# Mutating a minibinder against a GOLPH3/VPS74 family protein

A phenylalanine on one of the target's helices is the landmark of this site, the aromatic ring in a patch of leucines, valines and alanines. The target is a GOLPH3/VPS74 family protein from Janibacter melonis, possibly just one domain of it, and the binder has 63 residues. All structures and outcomes here come from computer modelling, with no experimental check.

Target: MRTTDELFLLLTTDDGRLEGMSQRGFGLTASLLADLVEAGRLHLSDDRDPKAHLVDSSPTGDPVLDHGVLRLVQKRPGTRLSSLVADRKLNPEPLVVVRLQGAGVVGHEPKRMLGLVPDRYPTLDPGPEAHVRSRLAAVLAGAQAPSRGDATILSVLQGLGVAHRVLKAEAAGGSS

Starting binder: MTEAERRRRRHLALFERKLEGLDPGRLSREGGALQVAQFIYMPPESPEEARDVVDAIRRWLRR

The binder's second helix lies against that phenylalanine, target F26, and its third runs past target P146 and L154. Every mutation is in the binder, and each mutant is built on and compared with the best design so far.

## S46Y

S46Y comes out ahead in the prediction and is carried forward. The loop serine only grazes target R148, and the tyrosine has no lasting contact, so the benefit may be indirect. Nearby, binder Y41 leaves target P50 for R148, A151 and T152, and the backbone of binder F39 gains a hydrogen bond to target S155.

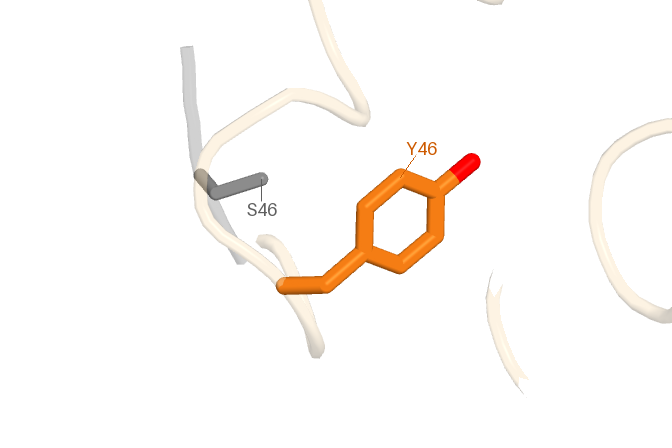
S46Y, with no target residue near enough to draw; close-ups show old side chains in gray, new ones in orange and target residues in blue. These views use one predicted model apiece and draw its polar contacts as dashes; a bond that most other predictions lack is treated as absent in the text.

## A37T, F39N and I57Q

Together, A37T, F39N and I57Q fall far behind in the prediction. T37 keeps the alanine's contacts with target L81 and S82, but N39 loses the ring's packing against target Q158 and G159. In helix 3, Q57 adds a hydrogen bond to the backbone of target A151 while giving up S155. Losing nonpolar surface is a plausible cost, though no single mutation can be blamed.

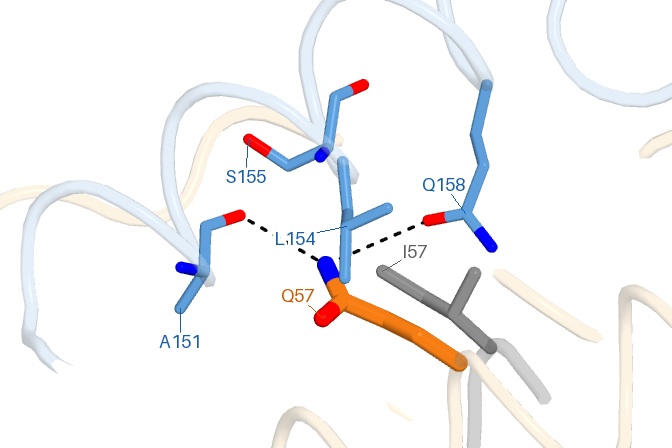
I57Q beside target A151, L154, S155 and Q158.

## K18R and A33G

The prediction puts K18R with A33G far behind. In helix 1, R18 reaches the backbone of target R48, where the lysine had no steady partner. In helix 2, A33 rests on target F26, V85 and A86, whereas glycine only brushes F26 and V85. The new hydrogen bond apparently fails to offset what the pair costs.

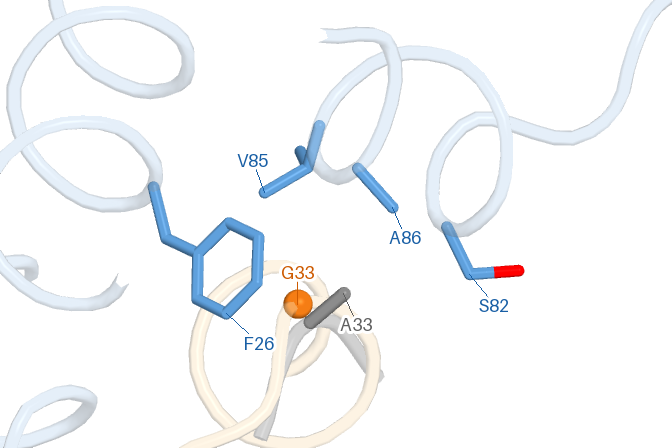
A33G with target F26, S82, V85 and A86.

## L19K, Q35D and Y41V

Combining L19K, Q35D and Y41V leaves the mutant far behind, with no reliable predicted placement. Before mutation, binder L19 leans on target Q158, binder Q35 hydrogen-bonds to the backbone of target G159, and binder Y41 covers target R148, A151 and T152. Added charges and a shorter loop side chain could each disturb these contacts.

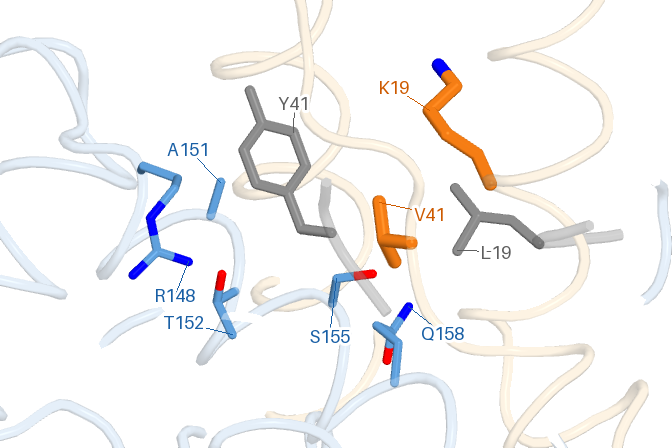
Y41V and L19K, overlaid on the earlier pose, near target R148, A151, T152, S155 and Q158.

## F15M, Y41L and L61K

F15M, Y41L and L61K come out far behind, and the modelled binding position is uncertain. Binder F15 has only a glancing contact with target S155 to lose. Y41L removes the loop's ring, while L61K puts a charge where leucine nestles against target A163, H164 and A171. Those two look the likelier culprits, but neither is tested alone.

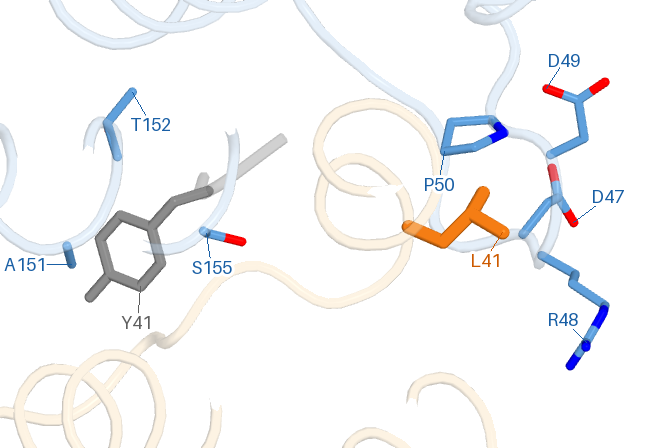
Y41L, overlaid on the earlier pose, with target D47 to P50, A151, T152 and S155.

## A33G

On its own, A33G comes out behind in the prediction, though by less than with K18R. Without the methyl group, packing against target F26, V85 and A86 fades to light touches. Glycine also tends to destabilize helices, so in this background it probably costs both contact and rigidity.

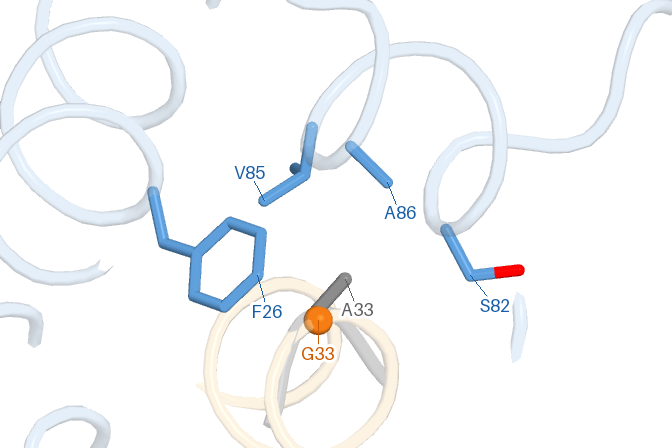
A33G facing target F26, S82, V85 and A86.

## A33W

A33W lands behind in the prediction. Tryptophan keeps the alanine's partners and adds target S82, but binder L34 loses S82 and binder L19 loses target Q158. The large ring may be nudging the binder out of position, so extra contact at one residue need not improve the whole interface.

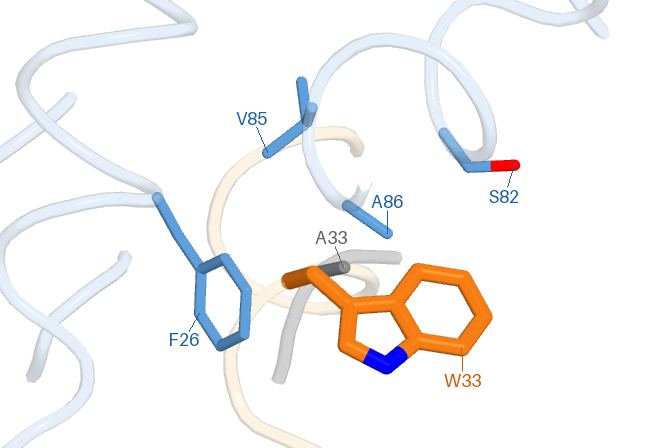
A33W against target F26, S82, V85 and A86.

## A33N, Y41E and Y46S

With A33N, Y41E and Y46S, the mutant comes out ahead in the prediction and becomes the best design so far. N33 retains the alanine's packing and hydrogen-bonds to the backbone of target S82. E41 abandons the tyrosine's partners to sit against target P50 and hydrogen-bond to the backbone of D49. Position 46 reverts to serine, still without a steady contact, and the salt bridge from binder R10 to target D46 returns. The new polar contacts may help, but this mutant cannot divide the credit.

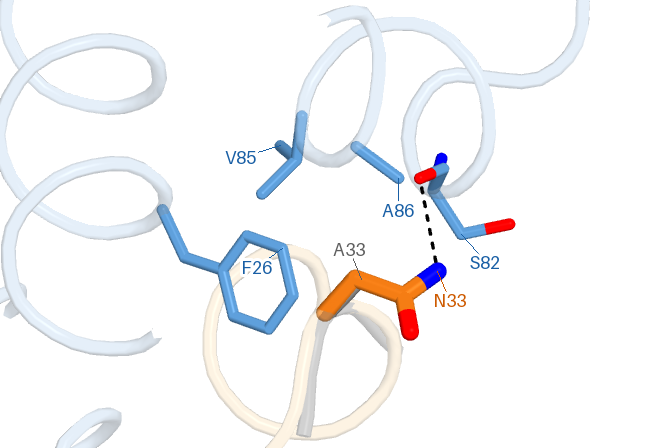
A33N alongside target F26, S82, V85 and A86.

## R10E, E30R and E41Y

R10E, E30R and E41Y drop the design far behind in the prediction. R10E replaces the salt bridge to target D46 with a potentially repulsive charge. Binder position 30 makes no steady contact either way. Y41 keeps target P50 but loses the hydrogen bond to D49, so the binder's polar hold on this acidic loop looks weaker.

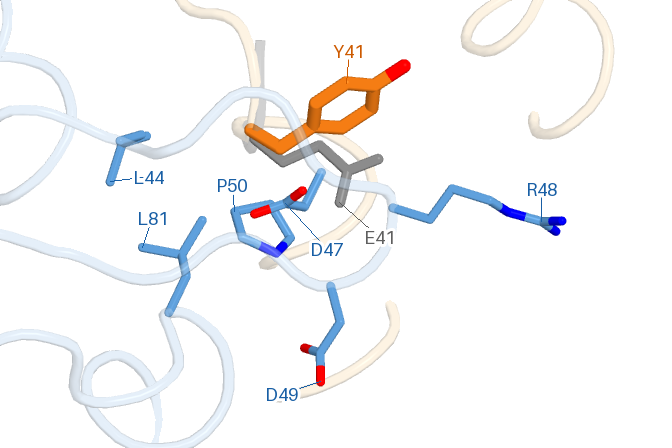
E41Y near target L44, D47 to P50 and L81.

## R10H, L27Y and I40E

The mutant carrying R10H, L27Y and I40E finishes far behind and has no dependable predicted pose. R10H removes the arginine paired with target D46, and L27Y enlarges a loop residue that only skims target H164. I40E is my main suspect, since it puts a carboxylate where isoleucine meets the nonpolar target A30 and L81.

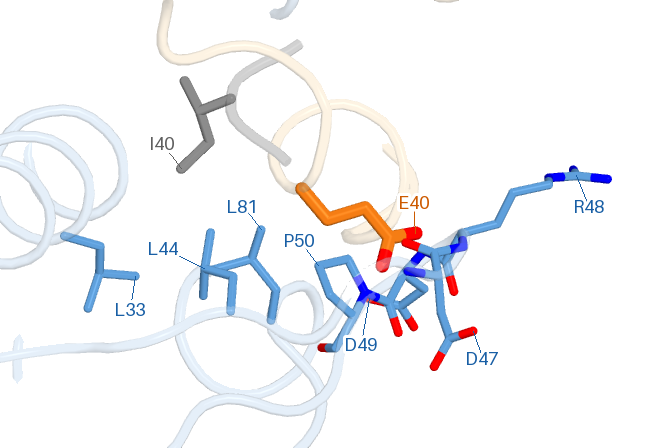
I40E, overlaid on the earlier pose, with target L33, L44, D47 to P50 and L81.

## E41Y

Taken alone, E41Y comes out behind in the prediction. Both side chains lie against target P50, but only glutamate hydrogen-bonds to the D49 backbone, and binder P43 now loses target L44. This isolates a preference for glutamate, probably because its carboxylate can accept a bond from a backbone NH. The setback is smaller than with R10E and E30R included, so that pair seems to add its own cost.

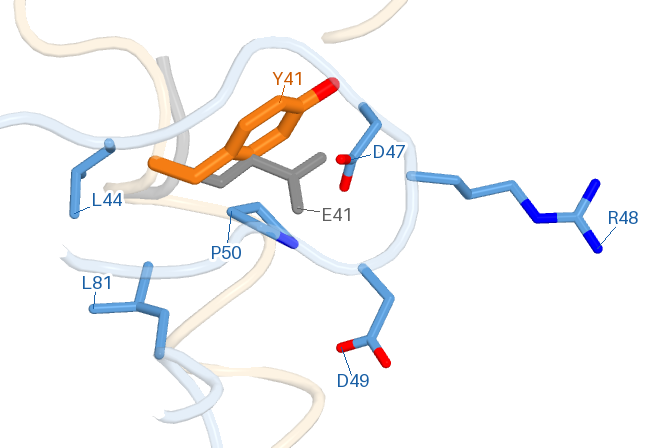
E41Y beside target L44, D47 to P50 and L81.

## G32L and N33G

Pairing G32L with N33G brings the design out ahead in the prediction, and both are kept. In helix 2, G32 hardly reaches target F26, whereas leucine packs against Q23, F26 and L160. G33 gives up the asparagine's packing and hydrogen bond, while binder R29 gains contact with target F26 and a hydrogen bond to the A86 backbone. Glycine hurt at 33 earlier, so L32 plausibly compensates by covering F26 from next door, although it is never tested alone.

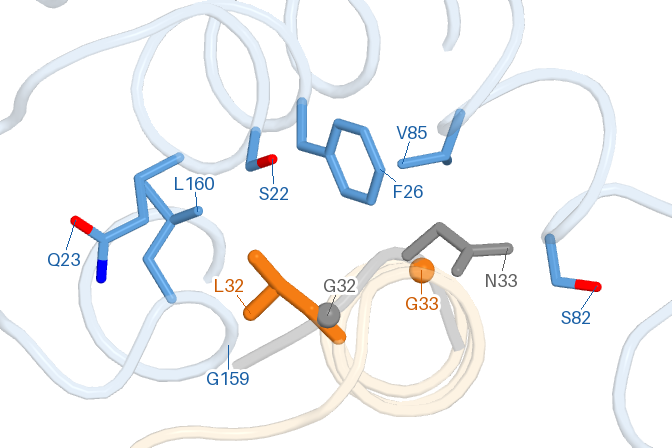
G32L and N33G with target Q23, F26, S82, V85 and L160.

## R10S and P24H

R10S with P24H comes out level in the prediction and is not kept. S10 loses the salt bridge to target D46, while the loop histidine settles against target G161, which proline only grazed. Either the bridge matters little here or the two effects cancel.

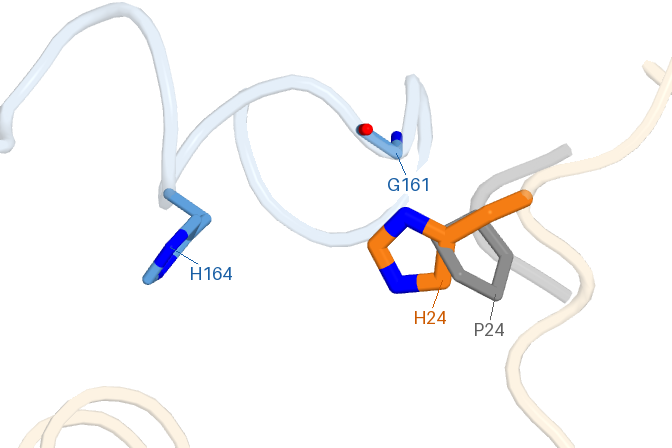
P24H near target G161 and H164.

## P24A, L34V and R51Q

P24A, L34V and R51Q leave the prediction about even, so the best design so far stays. Like proline, A24 just brushes target G161 and H164. The shorter V34 loses target D49 and most of its contact with S82, while Q51 lies against target P146 as arginine did. These positions appear fairly tolerant.

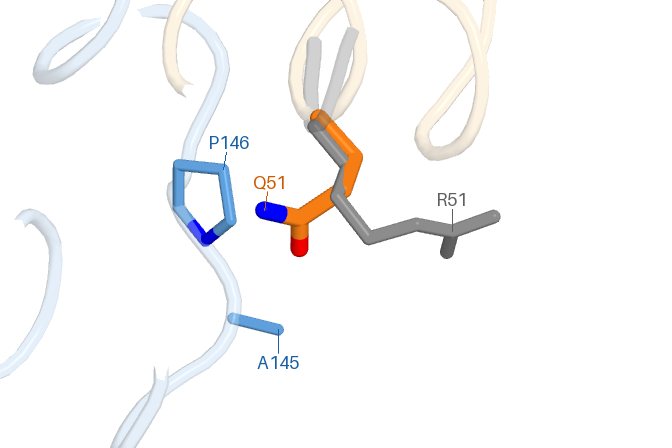
R51Q next to target A145 and P146.

## R17K

R17K is effectively tied in the prediction and is not adopted. Either side chain places a positive charge in helix 1 near target R48, so any repulsion presumably remains.

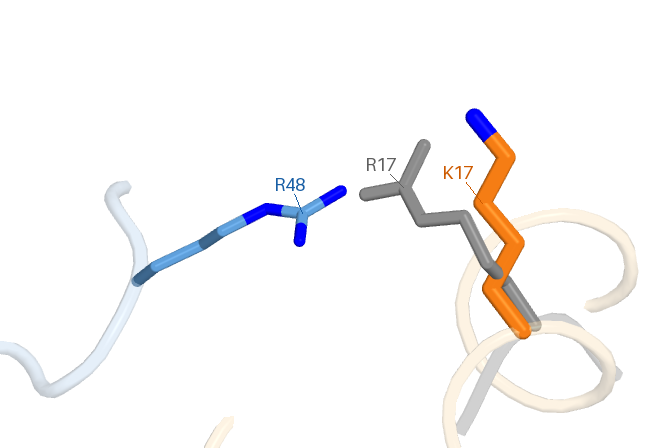
R17K and target R48.

## V36Y and P44I

Far behind is where V36Y with P44I comes out, with no trustworthy modelled complex. Binder V36 fits against target V85, G159 and L160, where tyrosine may be too large. Binder P44 only skims target R148 and A151, but replacing it could loosen the loop.

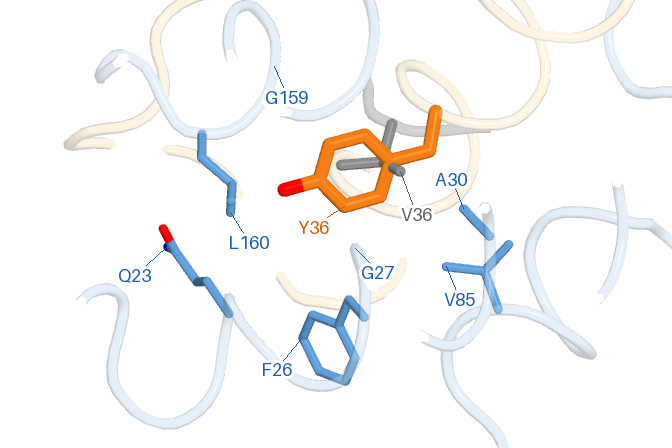
V36Y, overlaid on the earlier pose, among target Q23, F26, A30, V85, G159 and L160.

## F39L and E41N

F39L and E41N come out behind in the prediction. L39 keeps the ring's partners, target S155, Q158 and G159. N41 stays on target P50 but loses the D49 hydrogen bond. That echoes E41Y, though the smaller side chain at 39 could also contribute.

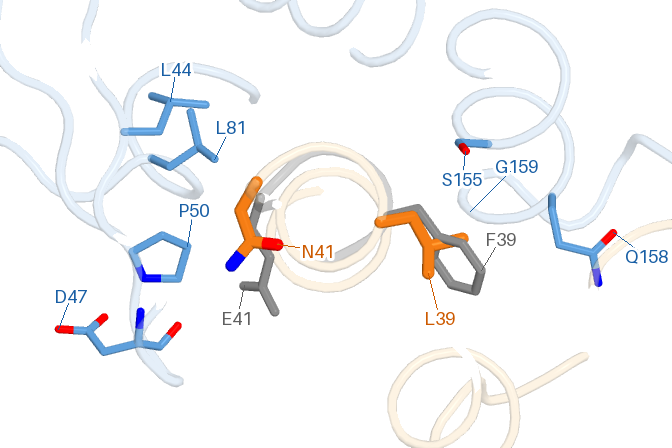
E41N and F39L with target L44, D47, P50, L81, S155, Q158 and G159.

## What the target wants

The best design overall is the one reached with G32L and N33G. It differs from the start by G32L, A33G and Y41E, and comes out far ahead of it, with a confidently predicted interface.

Final binder: MTEAERRRRRHLALFERKLEGLDPGRLSREGLGLQVAQFIEMPPESPEEARDVVDAIRRWLRR

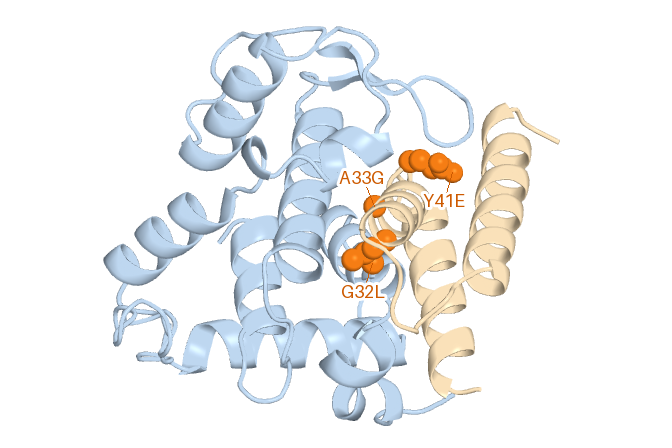
The final complex, with the target pale blue, the binder pale orange and side chains that differ from the start as orange spheres.

The predictions favor a largely nonpolar face on binder helix 2: L32 against target F26 and L160, compact V36 and A37 by target V85 and L81, F39 over target Q158 and G159, and I40 on target A30 and L81. Binder V54, I57 and L61 extend that packing along helix 3. Binder position 41 favors glutamate, which reaches the backbone of target D49.

At binder position 33, the predictions disfavor tryptophan and accept glycine only in the design with L32. Polar or charged replacements at 39, 40, 57 and 61, and a large ring at 36, also look worth avoiding, though that evidence comes from combined mutations. Binder positions 17, 24, 34 and 51 appear to leave more room for change.